Side-chain recognition between a minibinder and an ArsR-type protein

The target is an ArsR-type helix-turn-helix domain-containing protein from Bacillaceae.

Target sequence: MVNLYKLLADPTRKKILSLTAKREYTQKELVSSFDMSQPGIKKHIDMLIDEKLLLIRREGKYNYYRLNQSLFEKEAIQAKKEINHILKSKLDRLNDFLEEE

The starting minibinder has 92 residues: SRTARILAEVKKVFDSPELKSALEFIIQMPGKSESEDYEIFEKALKNPNDKKRLEEQLEILKERFKKAPKENKKEIAQYILEIAEKIIELEQ

Predicted complex (target, then binder):
């Protein structure tokens, strides 16, 4: 099972999602935003499309990419629950430390 | 130093780089974080070389962490980590 936090471990994929959360981007615009080869960026784009986190809209000869906001929000809720579970004892320990400050 | 002790303790919360990275992104996703805690954090970083100001903002975030609902504590802990790291850099 692919987990959102593992998918987001890659800084290139994080930047793609961050950019496309703000507005639609063409492939050219996305490629130009990185110091990486075009095939390298395309690989990350395709991974995000396969996971449905990136949506494609075709208009004429251009492809426009945008964050799948509803899916991201759904997956983010689940990821936050998993993170809360993992961190519960550690956050409790930090709280005890800060209360003694 | 006091800040070094705080940094050491908060680092224990985020001892997985993958988890830290994912959480940071999820909390700070554009169009999402307009929380008061984020504003405190962002305000601190506008003057990243002003150690006194960073320490003041760190104290504010520490108090807010203690009062925050459990679901909000991890976001504040992340901000405490980043500000404490900056303060320690200035002490060197």
């Amino acid at each position: 099972m692919v987990n959102l936090y593992k998918l987001l471990a890659d800084p290139t994929r994080k930047k793609i999602l961050s950019l496309t959360a703000k507005r639609e981007y063409t492939q050219k615009e996305l490629v130009s935003s990185f110091d990486m080869s075009q095939p390298g960026i395309k690989k990350h784009i395709d991974m995000l499309i396969d996971e449905k986190l990136l949506l494609i809209r075709r208009e004429g000869k251009y492809n426009y990419y945008r964050l799948n906001q509803s899916l991201f929000e759904k997956e983010a809720i689940q990821a936050k629950k998993e993170i809360n579970h993992i961190l519960k004892s550690k956050l409790d320990r930090l709280n005890d430390f800060l209360e003694e400050e | 130093s006091r800040t070094a002790r705080i940094l050491a303790e908060v680092k224990k919360v985020f001892d997985s780089p993958e988890l830290k990275s994912a959480l940071e992104f999820i909390i700070q996703m554009p169009g999402k974080s307009e929380s008061e805690d984020y504003e405190i954090f962002e305000k601190a970083l506008k003057n990243p070389n002003d150690k006194k100001r960073l320490e003041e903002q760190l104290e504010i975030l520490k108090e807010r962490f203690k009062k925050a609902p459990k679901e909000n504590k991890k976001e504040i802990a992340q901000y405490i980590l980043e500000i404490a790291e900056k303060i320690i850099e200035l002490e060197q």

The site is almost entirely helical. Target Tyr5, Leu8, Lys14 and Phe72 form one patch, which faces binder helix 2. A nonpolar stripe near the target's C-terminus, made of Ile83, Leu87, Leu91, Leu94, Phe97 and Leu98, is bordered by polar residues and runs on toward binder helices 1 and 4. Nothing here is measured: all structures and effects on binding are computed. Each design is made from, and compared with, the best so far, called the incumbent.

1. Met29Phe puts an aromatic ring in binder helix 2, where methionine lies against target Phe72. The replacement is predicted to be deleterious. The binder can no longer be placed reliably, perhaps because a rigid ring cannot adapt to the space as methionine does.

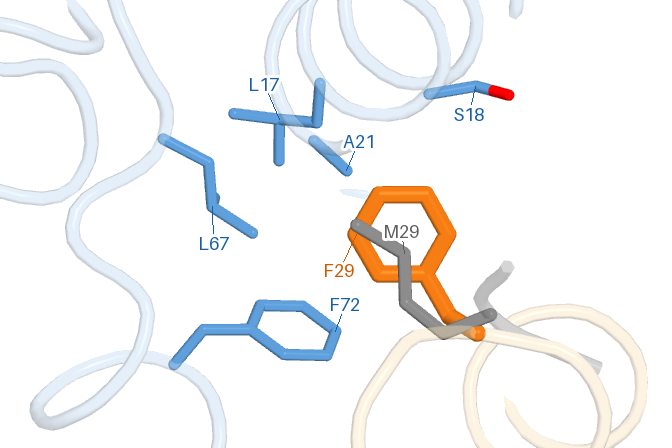
Met29Phe is shown near target Leu17, Ser18 and Phe72, with the old side chain gray, the new one orange and target residues blue. Only one of the repeated predictions is pictured each time, with dashes for its possible hydrogen bonds; the description keeps to bonds found in a majority of the models.

2. Phe25Leu alters the helix 2 residue that contacts target Leu8, Lys14 and Phe72. By the model, this design is less likely to bind. Its position on the target is uncertain, which suggests that nonpolar character alone does not substitute for the phenyl ring.

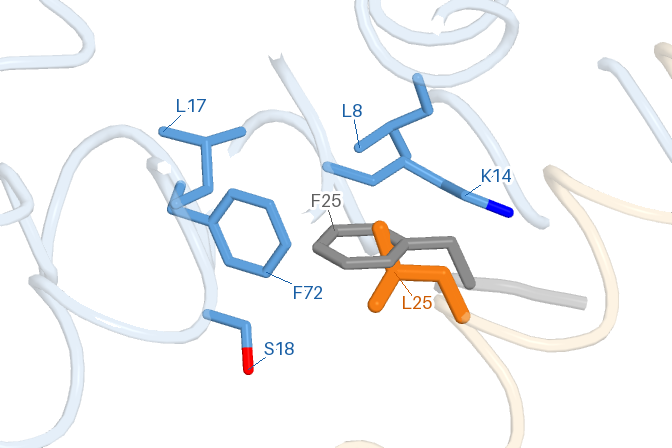
Phe25Leu is shown among target Leu8, Lys14, Leu17 and Phe72.

3. Phe25Val offers the same target residues a short, β-branched side chain. A weaker binder is expected, and no dependable arrangement of the complex emerges. Valine probably matches the ring's space poorly, and it is also less suited to a helix.

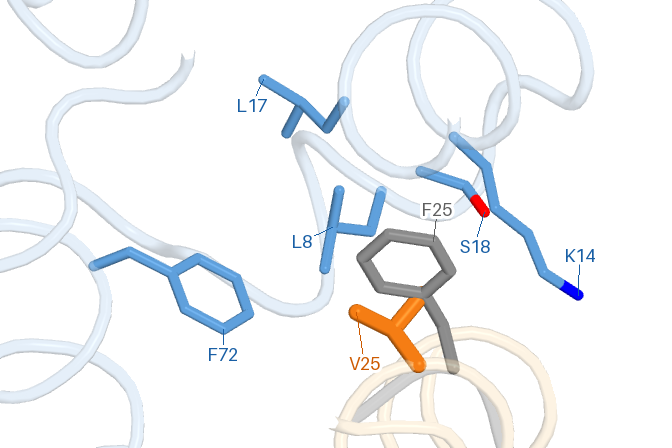
Phe25Val appears with target Leu8, Lys14, Leu17 and Phe72.

4. Pro30Leu replaces a helix 2 proline that touches target Lys22. It is predicted to stabilize the complex greatly, and the design becomes the incumbent. Leu30 rests against target Glu73 and Ala76. The gain may come from both this nonpolar contact and a more regular helix, since leucine has the backbone NH that proline lacks.

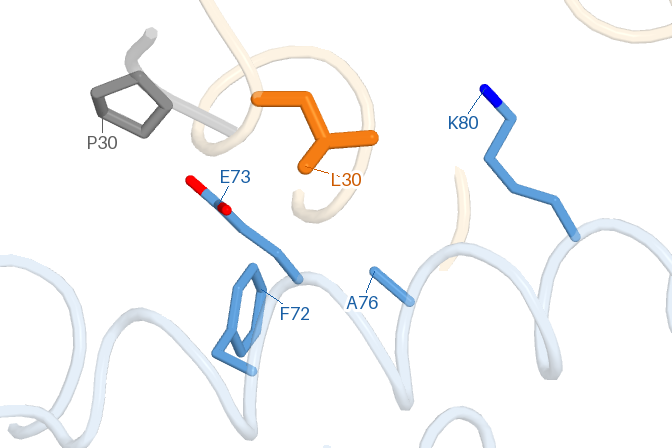
Pro30Leu is shown near target Phe72, Glu73, Ala76 and Lys80, with the old binder overlaid on the new pose.

5. Lys12Gly removes a helix 1 side chain that only grazes target Lys90. The design is much less likely to bind, by the model. The Gly12 backbone hydrogen-bonds to Lys90, and binder Gln78 to target Asn84, so the contacts do not explain the loss. Glycine's flexibility may weaken the helix.

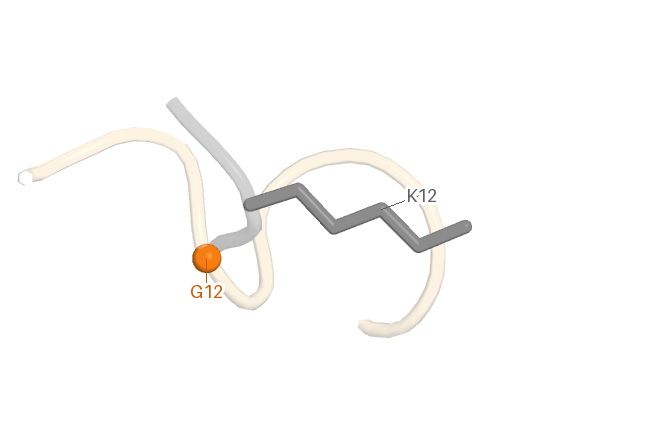
Lys12Gly is shown with no target residue close enough to draw.

6. Phe14Trp/Leu23Lys changes a loop residue that brushes target Leu87 and a helix 2 residue lying on target Ile83. The pair is predicted to be strongly deleterious, leaving the binding geometry unresolved. A charge beside isoleucine could be costly, as could the bulkier ring, but their effects cannot be separated.

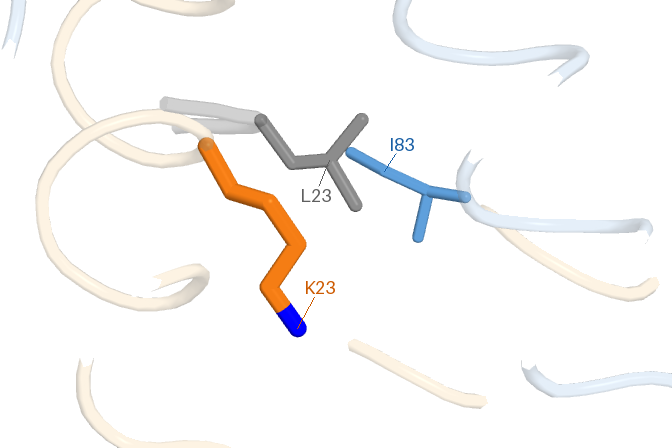
Leu23Lys is shown beside target Ile83.

7. Val10Thr/Leu19Trp alters the helix 1 contact with target Leu94 and the helix 2 contact with target Ile83, Ile86 and Leu87. A far weaker binder is expected, and it finds no well-defined position. Threonine may bury a hydroxyl group, or tryptophan may crowd the target helix; neither is tested alone.

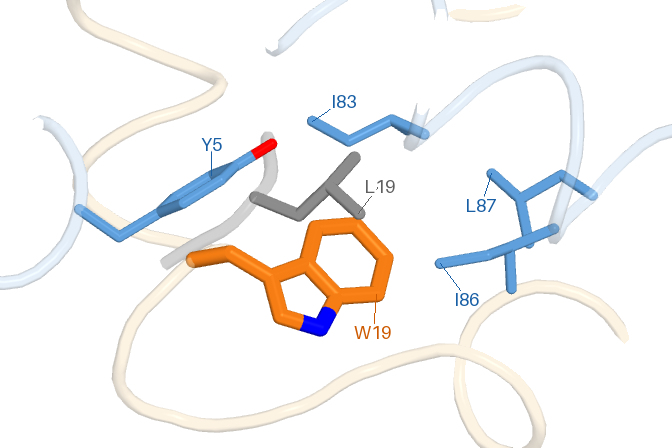
Leu19Trp is shown with target Tyr5, Ile83, Ile86 and Leu87.

8. Ile26Leu/Phe65Ile involves both parts of the site. Binder Ile26 meets target Leu8, Ala76 and Lys80, while Phe65, in binder helix 4, covers target Leu91, Leu94, Asn95 and Leu98. Together the replacements are predicted to destabilize the complex severely. No reliable placement remains, although both residues stay nonpolar, so shape probably matters at one or both positions.

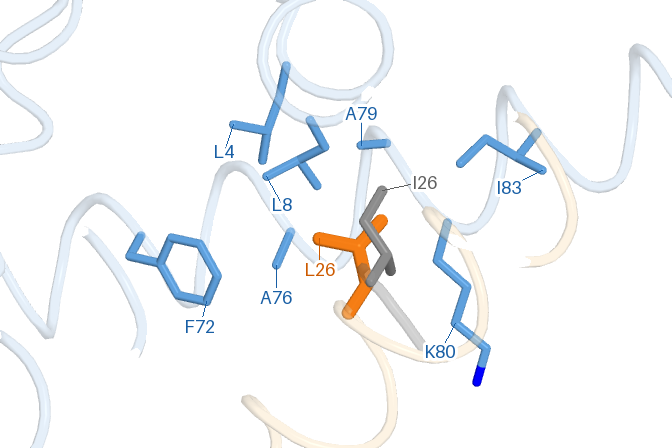
Ile26Leu appears among target Leu8, Phe72, Ala76, Lys80 and Ile83.

9. Phe25Trp enlarges the ring that, in the incumbent, contacts target Leu8, Lys14, Leu17 and Phe72. The model makes this design far less likely to bind. Trp25 keeps those neighbours and adds a hydrogen bond to target Ser18, so lost contacts are not the explanation. With the smaller replacements also disfavoured, the site appears to suit phenylalanine's dimensions.

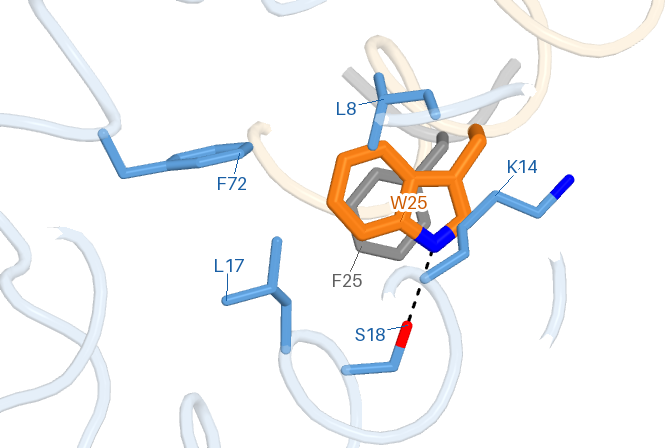
Phe25Trp is shown with target Leu8, Lys14, Leu17, Ser18 and Phe72.

10. Asp15Gly replaces a binder loop residue that forms a salt bridge with target Lys90. The change is predicted to destabilize the complex. Gly15 makes no lasting contact with the target, and the likely costs are the missing charge pair and a looser loop.

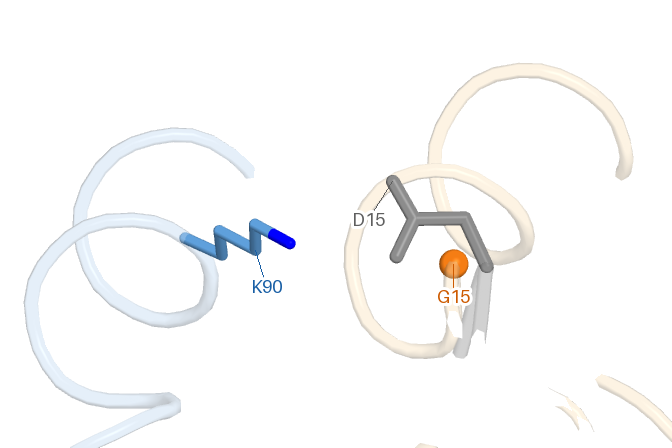
Asp15Gly is shown beside target Lys90.

11. Leu23Met substitutes an unbranched chain for the helix 2 leucine on target Ile83. The predicted effect is strongly deleterious. Met23 still touches Ile83, so the contacts offer no clear reason; leucine's branched, less flexible side chain may fit more closely.

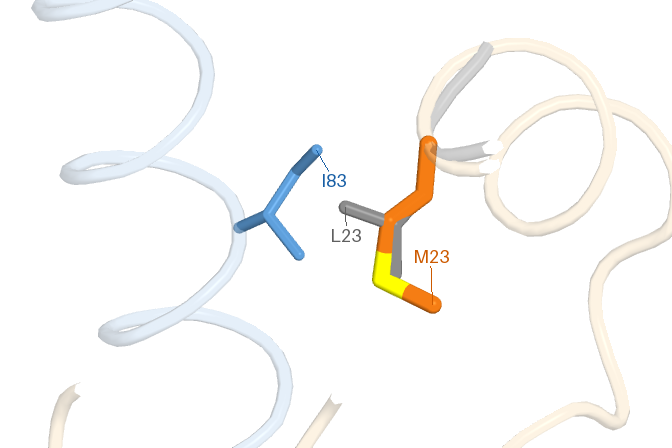
Leu23Met is shown beside target Ile83.

12. Lys73Arg/Lys74Ala changes neighbours in binder helix 5. Lys73 touches target Leu91 and hydrogen-bonds to target Asn95, while Lys74 lies along target Lys80, Ile83 and Asn84, hydrogen-bonding to the last. The pair is predicted to be beneficial and joins Pro30Leu in the incumbent. Arg73 retains the Leu91 contact and forms a salt bridge with target Asp92. Binder Glu71, Arg73 and Ala74 make backbone hydrogen bonds to target Asn84, although binder Leu19 loses target Ile83. The new charge pair may help, as may removing a positive charge near target Lys80, but neither replacement can be credited alone.

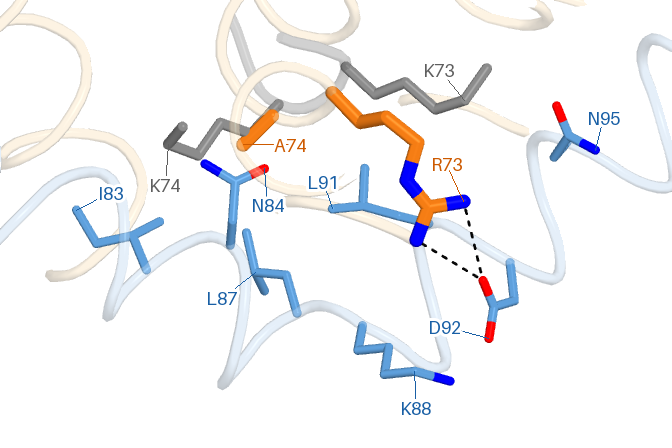
Lys73Arg/Lys74Ala is shown with target Asn84, Leu91, Asp92 and Asn95.

13. Lys70Gln removes a helix 5 charge in marginal contact with target Asn84 and Lys88. It is predicted to be neutral, and the incumbent stays. Gln70 hydrogen-bonds to the Asn84 backbone and leans on Lys88, and binder Arg73 gains a hydrogen bond to target Asn95. Binder Leu23 parts from target Ile83, possibly offsetting these gains.

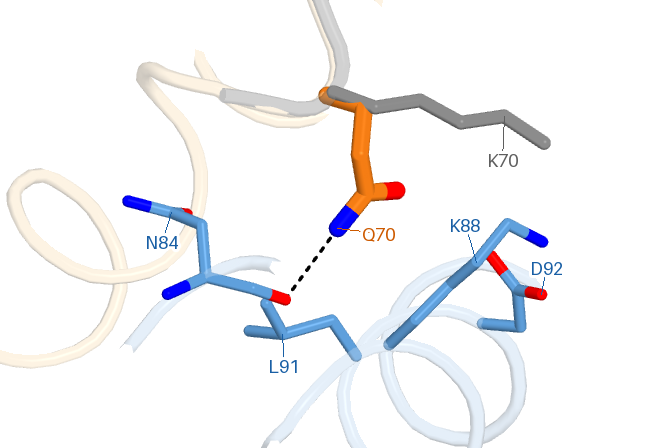
Lys70Gln appears near target Asn84, Lys88, Leu91 and Asp92.

14. Asp37Thr changes a helix 3 residue with no persistent target contact. The design is about as likely to bind as the incumbent, by the model, and is not retained. Thr37 likewise stays clear of the target, which probably explains the indifference.

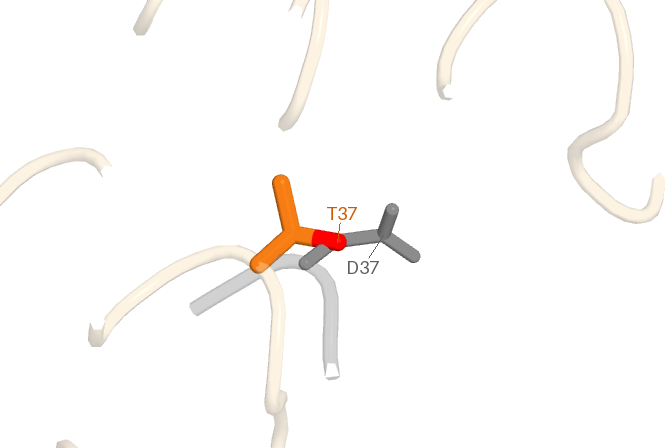
Asp37Thr is shown with no target residue near enough to draw.

15. Val10Leu lengthens the helix 1 side chain that meets target Leu94. Predicted binding is essentially unchanged, and valine is kept. Leu10 maintains the contact, while binder Phe25 additionally touches target Ser18. This position seems to have room for either aliphatic residue.

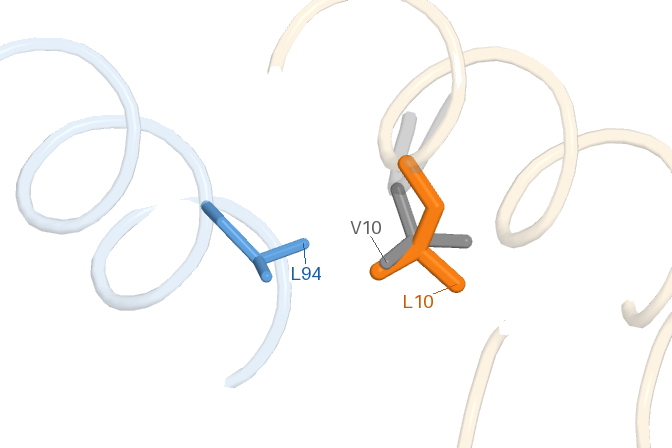
Val10Leu is shown beside target Leu94.

16. Ser21Arg replaces a helix 2 serine that hydrogen-bonds to target Lys14. The result is expected to be a weaker binder. The hydrogen bond disappears and Arg21 brings its positive charge close to that lysine, so repulsion is a likely contributor.

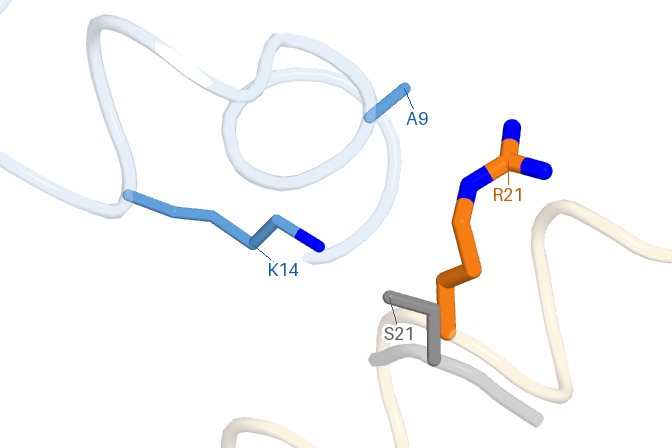
Ser21Arg is shown near target Ala9 and Lys14.

17. Phe25Ser/Arg73Glu replaces the ring among target Leu8, Lys14, Leu17 and Phe72 and reverses the charge paired with target Asp92. A large destabilization of the complex is predicted. Ser25 keeps Leu8 and hydrogen-bonds to Lys14 but loses Phe72 and Leu17, the latter now touched by binder Met29. Binder Glu73 retains the contacts with target Asn84 and Leu91 but faces the like charge of Asp92. Lost packing and repulsion could both contribute.

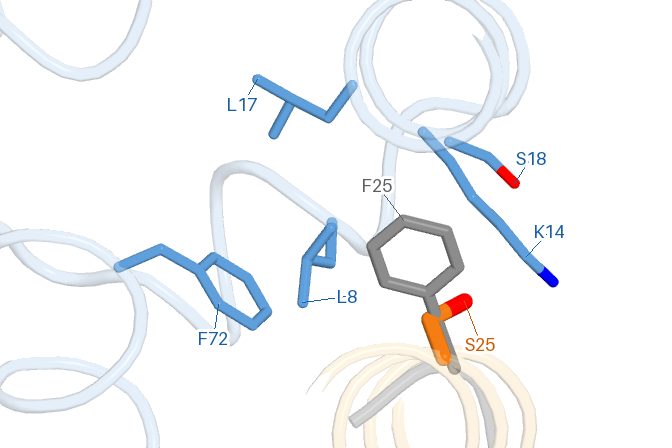
Phe25Ser is shown among target Leu8, Lys14, Leu17 and Phe72.

The best overall is design 12, which carries Pro30Leu/Lys73Arg/Lys74Ala. Its interface is modelled with confidence, and it is expected to be a much stronger binder than the starting design.

Final sequence: SRTARILAEVKKVFDSPELKSALEFIIQMLGKSESEDYEIFEKALKNPNDKKRLEEQLEILKERFKKAPKENRAEIAQYILEIAEKIIELEQ

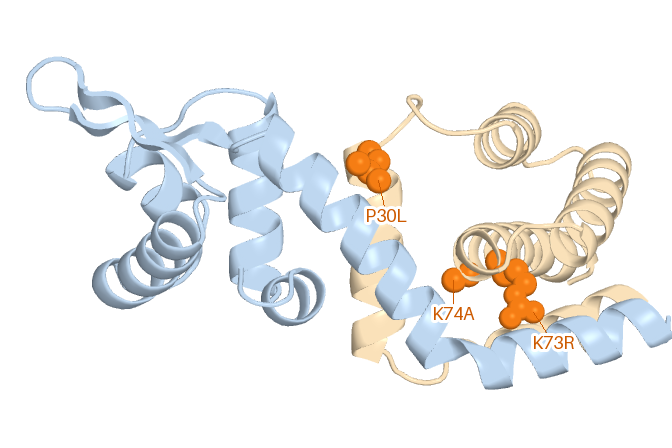
The final complex has the target in pale blue and the binder in pale orange, with the Pro30Leu/Lys73Arg/Lys74Ala side chains as orange spheres.

The predictions favour a binder whose helix 2 presents a closely fitted nonpolar face: phenylalanine at 25 among target Leu8, Leu17 and Phe72, leucine at 23 on target Ile83, methionine at 29, and leucine rather than proline at 30 beside target Ala76. Binder Leu19, Ile26 and Phe65 also carry the modelled interface, though they are replaced only in paired changes. Binder position 10 accepts valine or leucine against target Leu94.

Around this core, the predictions favour complementary polar groups: binder Asp15 opposite target Lys90, binder Ser21 opposite target Lys14, and binder Arg73, together with Ala74, by target Asp92 and Asn84. They disfavour a like charge near target Lys14, and possibly near Asp92, as well as glycine at binder positions 12 and 15. Reshaping the side chains at binder positions 23, 25 and 29 is disfavoured in every form tried, even when the replacement is nonpolar or adds a hydrogen bond.